The target is the ForF protein from Sulfurihydrogenibium: MELKEKLQKVQEKLENANINPDIDLEFFFFDENSNPLTKPYILVKYYPTETDVRESKIELSQSLLNEDVDNIVGFITFQIENFESEIDSVEFGGE

The starting antibody Fv, with VH and VL each numbered sequentially: VH: EVQLVESGGGLVKPGGSLKLSCAASGFTFSSYTMSWVRQTPEKRLEWVAMILSKTGATYYPDSVKGRFTISRDNAKNTLYLQMSSLRSEDTAMYYCARQDPGNRLEYWGQGTLVTVSS VL: DIQMTQSPASQSASLGESVTITCLASQTIKDYLAWYQQKPGKSPQLLIYAASNLADGVPSRFSGSGSGTKFSFKISSLQAEDFVSYYCQQGYSHRLTFGGGTKLEIK

A model of the two together, with the target as the first chain:
Amino acid sequence: MELKEKLQKVQEKLENANINPDIDLEFFFFDENSNPLTKPYILVKYYPTETDVRESKIELSQSLLNEDVDNIVGFITFQIENFESEIDSVEFGGE
Amino acid sequence: EVQLVESGGGLVKPGGSLKLSCAASGFTFSSYTMSWVRQTPEKRLEWVAMILSKTGATYYPDSVKGRFTISRDNAKNTLYLQMSSLRSEDTAMYYCARQDPGNRLEYWGQGTLVTVSS
Amino acid sequence: DIQMTQSPASQSASLGESVTITCLASQTIKDYLAWYQQKPGKSPQLLIYAASNLADGVPSRFSGSGSGTKFSFKISSLQAEDFVSYYCQQGYSHRLTFGGGTKLEIK
Repeated sequence: MELKEKLQKVQEKLENANINPDIDLEFFFFDENSNPLTKPYILVKYYPTETDVRESKIELSQSLLNEDVDNIVGFITFQIENFESEIDSVEFGGE
Repeated sequence: EVQLVESGGGLVKPGGSLKLSCAASGFTFSSYTMSWVRQTPEKRLEWVAMILSKTGATYYPDSVKGRFTISRDNAKNTLYLQMSSLRSEDTAMYYCARQDPGNRLEYWGQGTLVTVSS
Repeated sequence: DIQMTQSPASQSASLGESVTITCLASQTIKDYLAWYQQKPGKSPQLLIYAASNLADGVPSRFSGSGSGTKFSFKISSLQAEDFVSYYCQQGYSHRLTFGGGTKLEIK
């Protein structure tokens, strides 16, 4: 599978798997000519309250990009949930 | 206090199936990612399944993918591991573990033994 | 998968000595490394997380360091109860992996 097609499938799966309305994802996979970036990444925006936003950057390493689509999606989903849980535990945990 | 209690282990023939349970108490079960980790007779630790708290997404290593299914019932505070097509190399102590922020396994149960032998 | 190479596999030491255990990751795991102690017949127990943070109730003679691919775990002033097994674990990837373990023996 070409890298462009792989990244398109990863993005499609993540957009269709939006599981928390308080999470927005911004995909930085392609340049203006639709060529894959050398260091693709995702910006995660978490809104734990109406007035708060927290951001995290998930970089896709070359070793990760050599894995199949499902493993790449799994890694990204894992990072998103860890980010969300760390914010929740630090700012809203232990009530 | 956080408690995790596994059950359902036993002796099974190769090719057989078994379902493990893990009863959780002392914390808000639905808020935590949960994992199953096994320890072989050679004392190696191997992660075998994970279920995320938010998405419910599940993950497996290649050694068990397609044969094991992790699931949870948040209403019953119970984690499950459905195992099928069991092999002798699946013989191990199976632990359930709560995954805490920072990607660490903070709490483990005492384990349930699965023996796969003819 | 990220391979965790833990060394040594076994180590002999005397009471009051210090020992160091090493884990090497096959790729960067940043600081997502945990250390566990396992006593015979018991489940593993967390000692160190995020490479260097002691878990609650863990004595200060235990310490951890490192980032990226090379990590160290040290026990200072060995006590009798410390002669058990230890494991490292990476949590950077959703496909969690453990080191092969180190058995610490009194001698």

Every effect on binding described here is a prediction from computed structures, and none has been measured.

## VH 59 and 101

What does VH Y59I + P101L do to the starting design, our first baseline? Predicted binding is far weaker. In the baseline, VH Y59 lies against target G74 and VH P101 against target E86. The mutant has no reliable pose, so its contacts cannot tell us whether losing the aromatic ring or the rigid proline matters more.

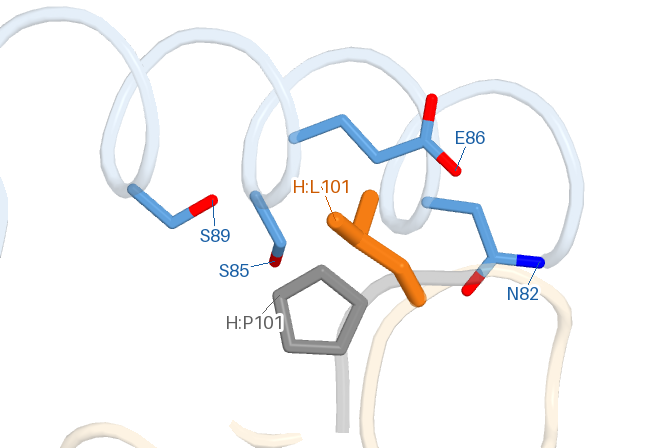
VH P101L overlaid on the baseline pose near target N82, S85, E86 and S89, with the old side chain gray, the new one orange and the target blue. Throughout, dashed lines are the polar contacts of just the one model drawn; the text follows the consensus of the predictions, so the two can differ.

## VL 94 and 96

How does VL H94Q + L96F fare? It comes out far ahead in the prediction and becomes the baseline. VL Q94 keeps the histidine's packing against target G74, F75 and F78, and turns the contact with N71 into a hydrogen bond to its backbone. VL F96 reaches target F78, whereas the leucine had no consistent partner. Both the amide bond and the aromatic contact may help, but this mutant cannot separate them.

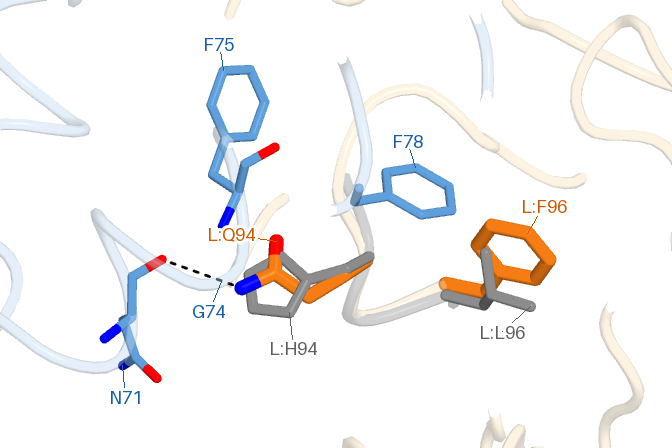
VL H94Q + L96F with target N71, G74, F75 and F78.

## VH 53 and 59, VL 32

What happens with VH S53N + VH Y59H + VL Y32N? Predicted binding is much weaker, and no dependable pose emerges. In the baseline, VH S53 hydrogen-bonds to target E81, VH Y59 rests on target G74 and bonds to its backbone, and VL Y32 has no lasting contact. The VH mutations are thus the likelier suspects.

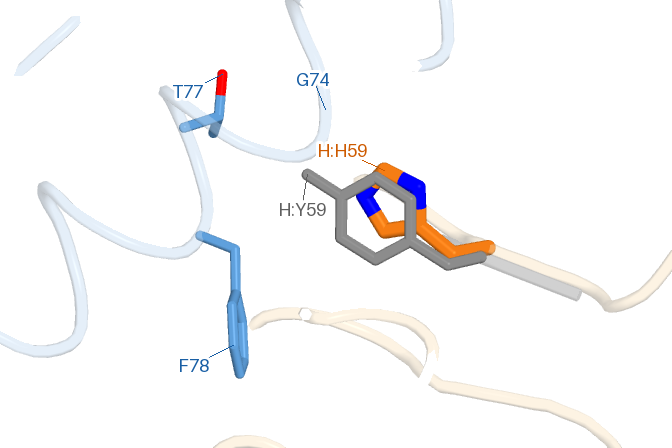
VH Y59H overlaid on the baseline pose beside target G74, T77 and F78.

## VH 32 and 55

Where does VH Y32W + T55N land? Far behind in the prediction. The baseline's VH Y32 lies against target E95 and bonds to its backbone, while the backbone of VH T55 bonds to target E81. Larger side chains might crowd these sites, but the mutant's placement is too uncertain to tell.

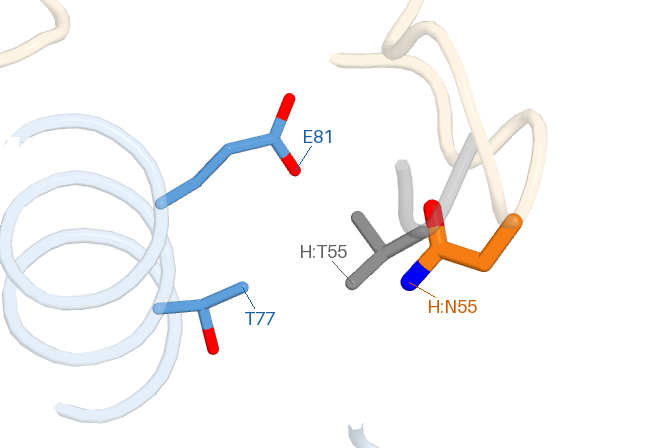
VH T55N overlaid on the baseline pose near target T77 and E81.

## VH 55 and 59

What is the effect of VH T55S + Y59F? Predicted binding is stronger, and both mutations are carried forward. VH S55 keeps the backbone hydrogen bond to target E81 and adds one from its hydroxyl, which may orient more freely without threonine's methyl group. VH F59 gives up the bond to target G74 but still covers it, and glycine leaves room for a flat ring. VH S53 loses its bonds to E81, so the contacts only partly explain the gain.

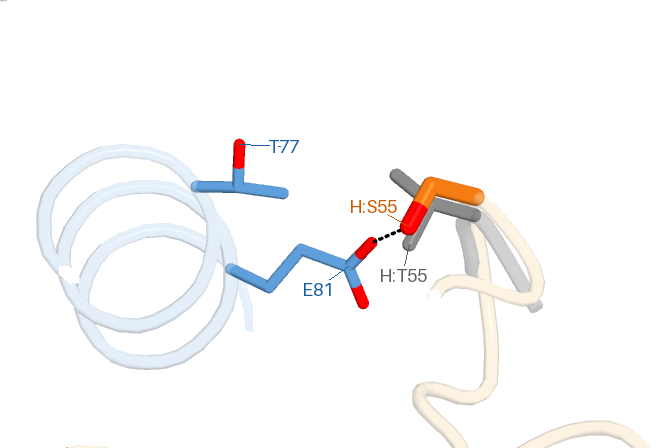
VH T55S with target T77 and E81.

## VH 50 and 54

How does VH M50F + K54A compare? It falls far behind in the prediction, with no trustworthy pose. In the baseline, VH M50 touches target F78, while VH K54 lies along target E81 and E84 and bonds to E81 through its backbone. A rigid ring may not fit where methionine does, and alanine removes a positive charge beside an acidic patch.

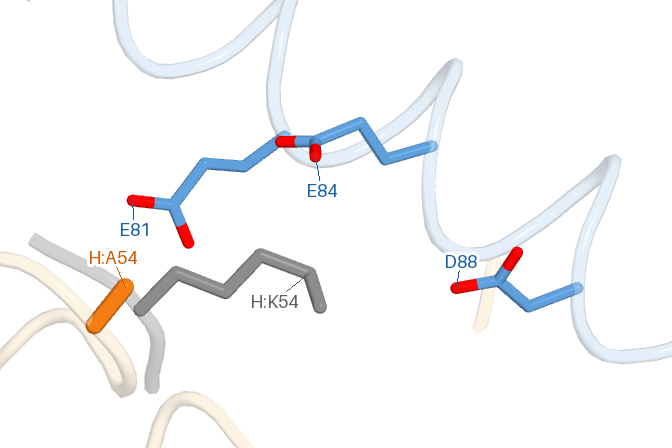
VH K54A overlaid on the baseline pose near target E81, E84 and D88.

## VH 32 and 52

What follows from VH Y32G + L52I? Much weaker predicted binding. VH G32 loses the tyrosine's hold on target E95. Where VH L52 spans target T77, F78 and E81, isoleucine reaches only E81, and the hydrogen bonds from VH K54 and S55 to E81 disappear. Branching closer to the backbone may unsettle this loop, though either mutation could contribute to the drop.

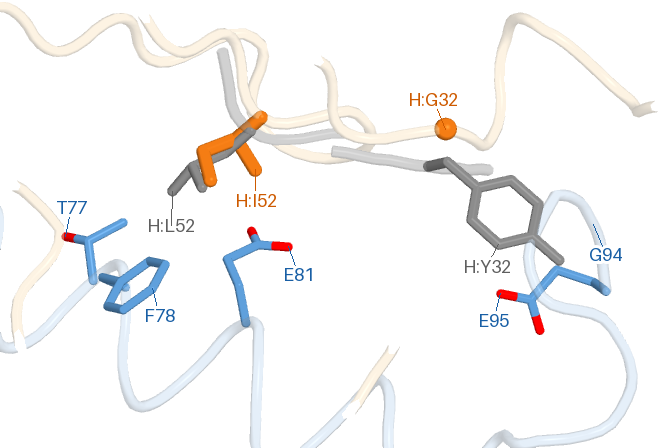
VH Y32G + L52I with target T77, F78, E81, G94 and E95.

## VH 52 and 103

And with a different partner, in VH L52I + N103S? This pair also comes out far behind in the prediction. VH I52 again loses target T77 and F78, and the backbone bonds from VH K54 and S55 to E81 go too. VH S103 keeps the hydrogen bond to target N82 but loses packing against F78 and N82. A new salt bridge from VH K54 to target E84 apparently cannot compensate.

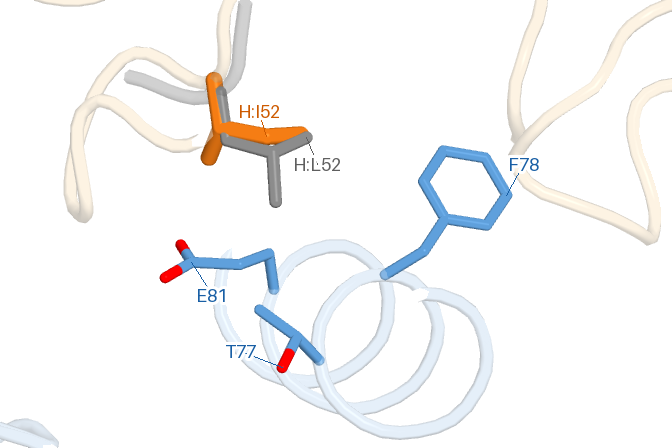
VH L52I with target T77, F78 and E81.

## VH 53, VL 92

What do the larger side chains of VH S53R + VL Y92W do? Predicted binding is about unchanged, so the baseline stays. VH S53 only grazes target E81, whereas arginine lies against S85 and forms a salt bridge with D88. VL W92 keeps the tyrosine's contacts with target F75 and Q79 and adds packing on Q79. VH K54 trades packing on target E81 for a salt bridge with E84. These additions bring no net gain, for reasons the contacts do not reveal.

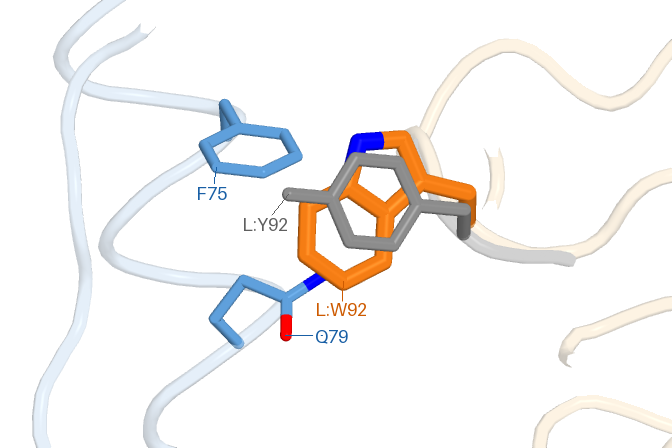
VL Y92W with target F75 and Q79.

## VH 28 and 59, VL 32

How about VH T28I + VH F59E + VL Y32D? Predicted binding is far weaker, and the mutant cannot be placed with confidence. In the baseline, VH T28 hydrogen-bonds to target E95, VH F59 covers target G74, and VL Y32 brushes target Q79. Isoleucine lacks the bonding hydroxyl, and added negative charge plausibly suits this glutamate-rich surface poorly.

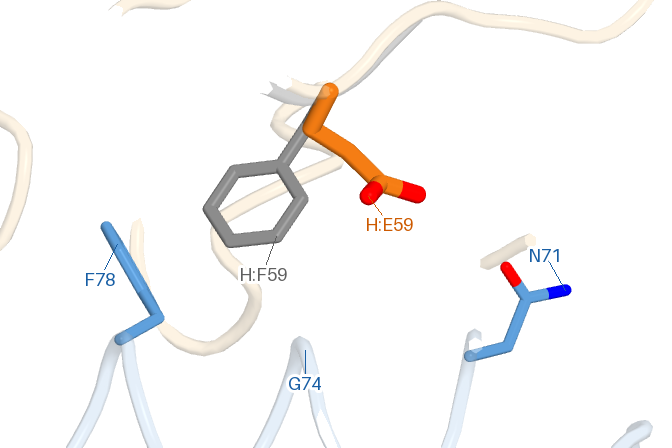
VH F59E overlaid on the baseline pose beside target N71, G74 and F78.

## VH 52, VL 27

What do the smaller residues of VH L52V + VL Q27G do? They put the mutant far behind in the prediction. VH V52 merely grazes target E81, apparently too short to reach T77 and F78 as leucine does, and VH K54 loses its hold on E81. Glycine at VL 27 removes the hydrogen bond to target S63. VL D1 also ends up near target E67, where like charges may repel.

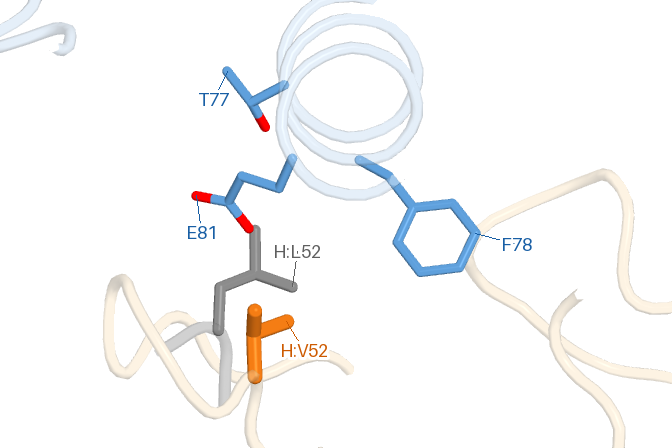
VH L52V with target T77, F78 and E81.

## VH 53 and 54, VL 32

Where does VH S53Y + VH K54R + VL Y32K land? It comes out ahead in the prediction and becomes the baseline. Unlike the serine, VH Y53 lies against target E81 and S85, bonding to E81 through its backbone and to E84 through its hydroxyl. VH R54 keeps the lysine's contacts with target E81, reaches N20 and forms a salt bridge with E84.

VL K32 only brushes target E86, much as the tyrosine brushed Q79, and VH N103 loses its packing on target F78. Hydrogen-bond donors and positive charge seem to suit this acidic region, though the credit belongs to the set.

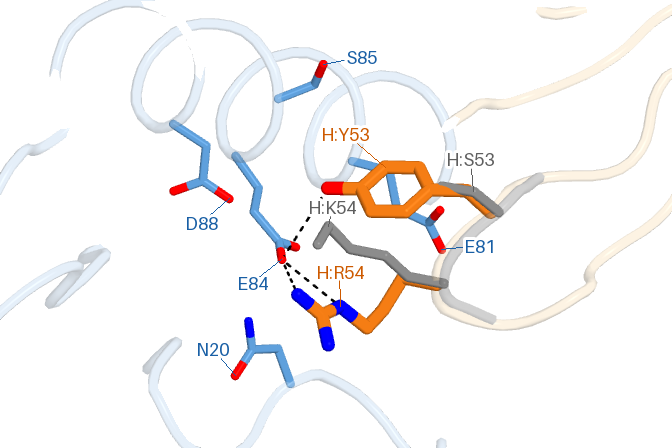
VH S53Y + K54R with target N20, E81, E84, S85 and D88.

## VH 32 and 52 again

What comes of VH Y32I + L52F? Predicted binding is much weaker. VH F52 touches target T77, F78 and E81 just as leucine does, but VH Y53 loses its backbone bond to E81. VH I32 drops the tyrosine's bond to target E95, and VH T28 lets go of E95 too. That release could explain the result, as could strain from the bulkier ring.

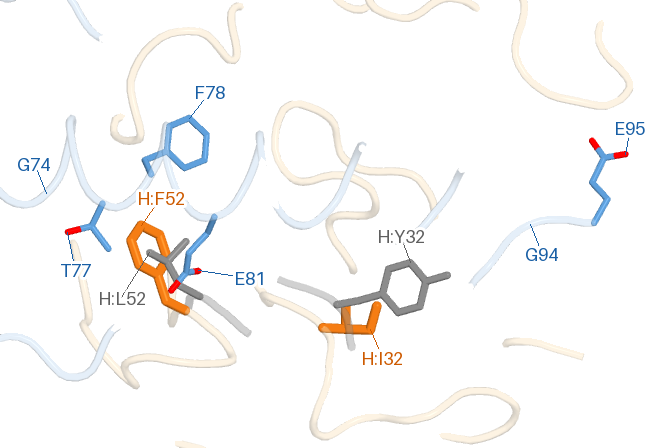
VH Y32I + L52F with target G74, T77, F78, E81, G94 and E95.

## VH 53 and 98

How does VH Y53P + R98V do? It comes out behind in the prediction. Proline has neither a backbone NH nor a hydroxyl, and the contacts of VH Y53 with target E81, E84 and S85 shrink to a faint touch on E81. VH V98 loses the arginine's bond to the backbone of target E95, and VH T28 again releases E95. Losses at either site could be responsible.

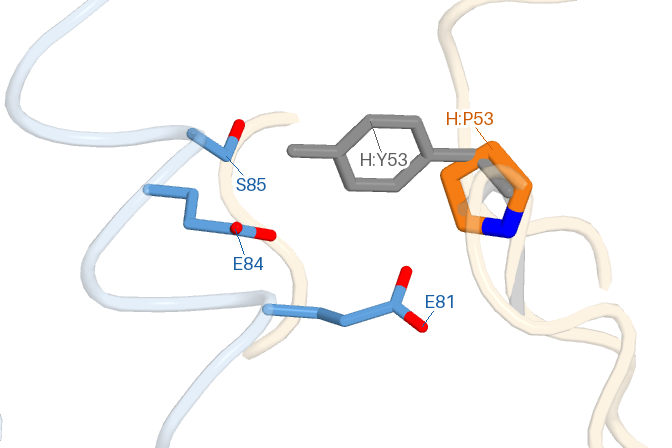
VH Y53P with target E81, E84 and S85.

## VH 54 and 103

What about VH R54Y + N103S? It comes out roughly level in the prediction and is not kept. VH Y54 gives up the salt bridge with target E84, retains the E81 and N20 contacts, and adds packing on I19 and P21, perhaps an even trade. VH S103 bonds to target N82 as asparagine does. Its tolerance here suggests that L52I is the main problem in the earlier VH L52I + N103S.

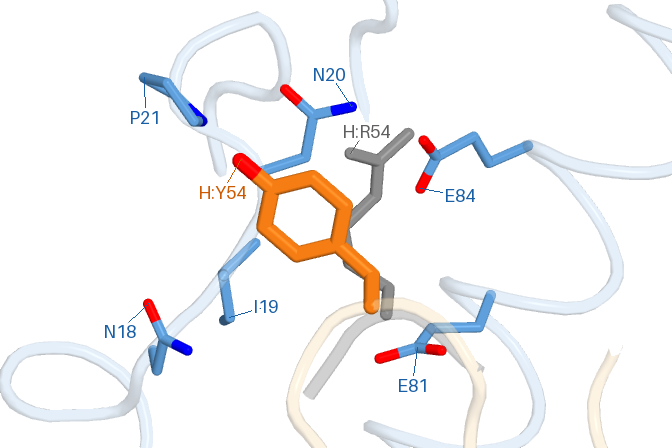
VH R54Y with target N18, I19, N20, P21, E81 and E84.

## VL 92 and 93

What does VL Y92F + S93K bring? Far weaker predicted binding, along with a shifted pose. In the baseline, VL Y92 rests on target F75 and bonds to Q79 through its backbone, while VL S93 skims target F75 and F78. Neither replacement holds a stable contact, and VL Q94 slips off target G74. The contacts do not show which mutation drives the shift.

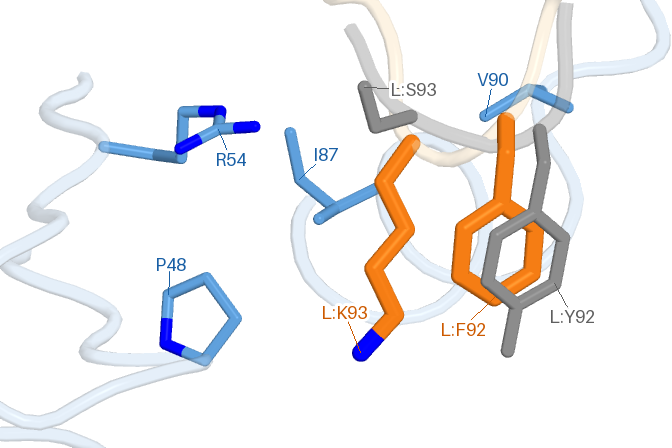
VL Y92F + S93K, with the baseline binder overlaid on the mutant's pose, near target P48, R54, I87 and V90.

## VH 52, VL 94

How does VH L52H + VL Q94T fare? It ends up far behind in the prediction, without a credible pose. The baseline's VH L52 spans target T77, F78 and E81, and VL Q94 covers target G74, F75 and F78 while bonding to the N71 backbone. Histidine may be too polar for the first role, and threonine too short for the second.

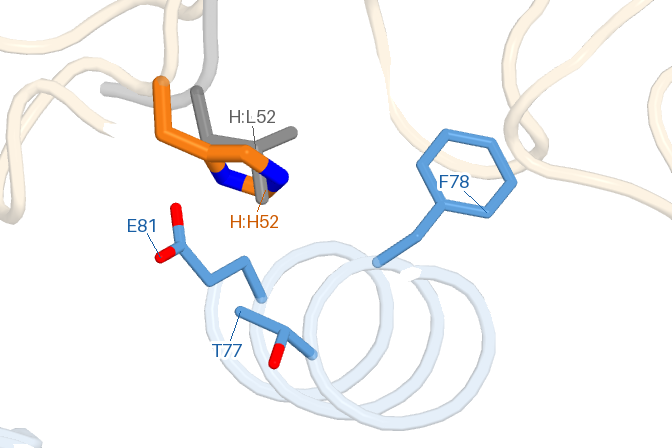
VH L52H overlaid on the baseline pose beside target T77, F78 and E81.

## What the predictions favor

The best design carries VH S53Y + K54R + T55S + Y59F and VL Y32K + H94Q + L96F. Its interface is confidently modeled, and its predicted binding is far stronger than the starting design's.

Its sequence: VH: EVQLVESGGGLVKPGGSLKLSCAASGFTFSSYTMSWVRQTPEKRLEWVAMILYRSGATFYPDSVKGRFTISRDNAKNTLYLQMSSLRSEDTAMYYCARQDPGNRLEYWGQGTLVTVSS VL: DIQMTQSPASQSASLGESVTITCLASQTIKDKLAWYQQKPGKSPQLLIYAASNLADGVPSRFSGSGSGTKFSFKISSLQAEDFVSYYCQQGYSQRFTFGGGTKLEIK

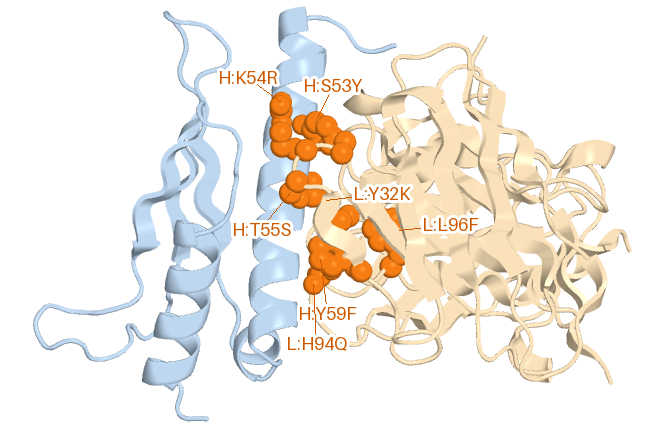
The final complex, with the target pale blue, the binder pale orange and the side chains that differ from the start as orange spheres.

Around target G74, F75, T77 and F78, the predictions favor hydrophobic and aromatic cover from VH M50, L52 and F59 and VL Y92 and F96, with VL Q94 reaching the backbone of target N71. Leucine looks especially well matched at VH 52: every mutant with isoleucine, valine, phenylalanine or histidine there falls far behind.

At target E81 and E84, they favor hydrogen-bond donors: backbone NH groups along VH 53 to 55, tyrosine at 53, a large side chain such as arginine or tyrosine at 54, and a small hydroxyl at 55. Polar contacts complete the site, with VH T28, Y32 and R98 holding target E95, VH Q99 and N103 holding N82, the VH G102 backbone holding E86, and VL Q27 holding S63.

The predictions argue against replacing VH L52 or Y32, putting proline at VH 53, giving up the six-membered ring at VH 59, or adding acidic residues to the interface. Every mutant combines mutations, so each of these single-position preferences remains an inference.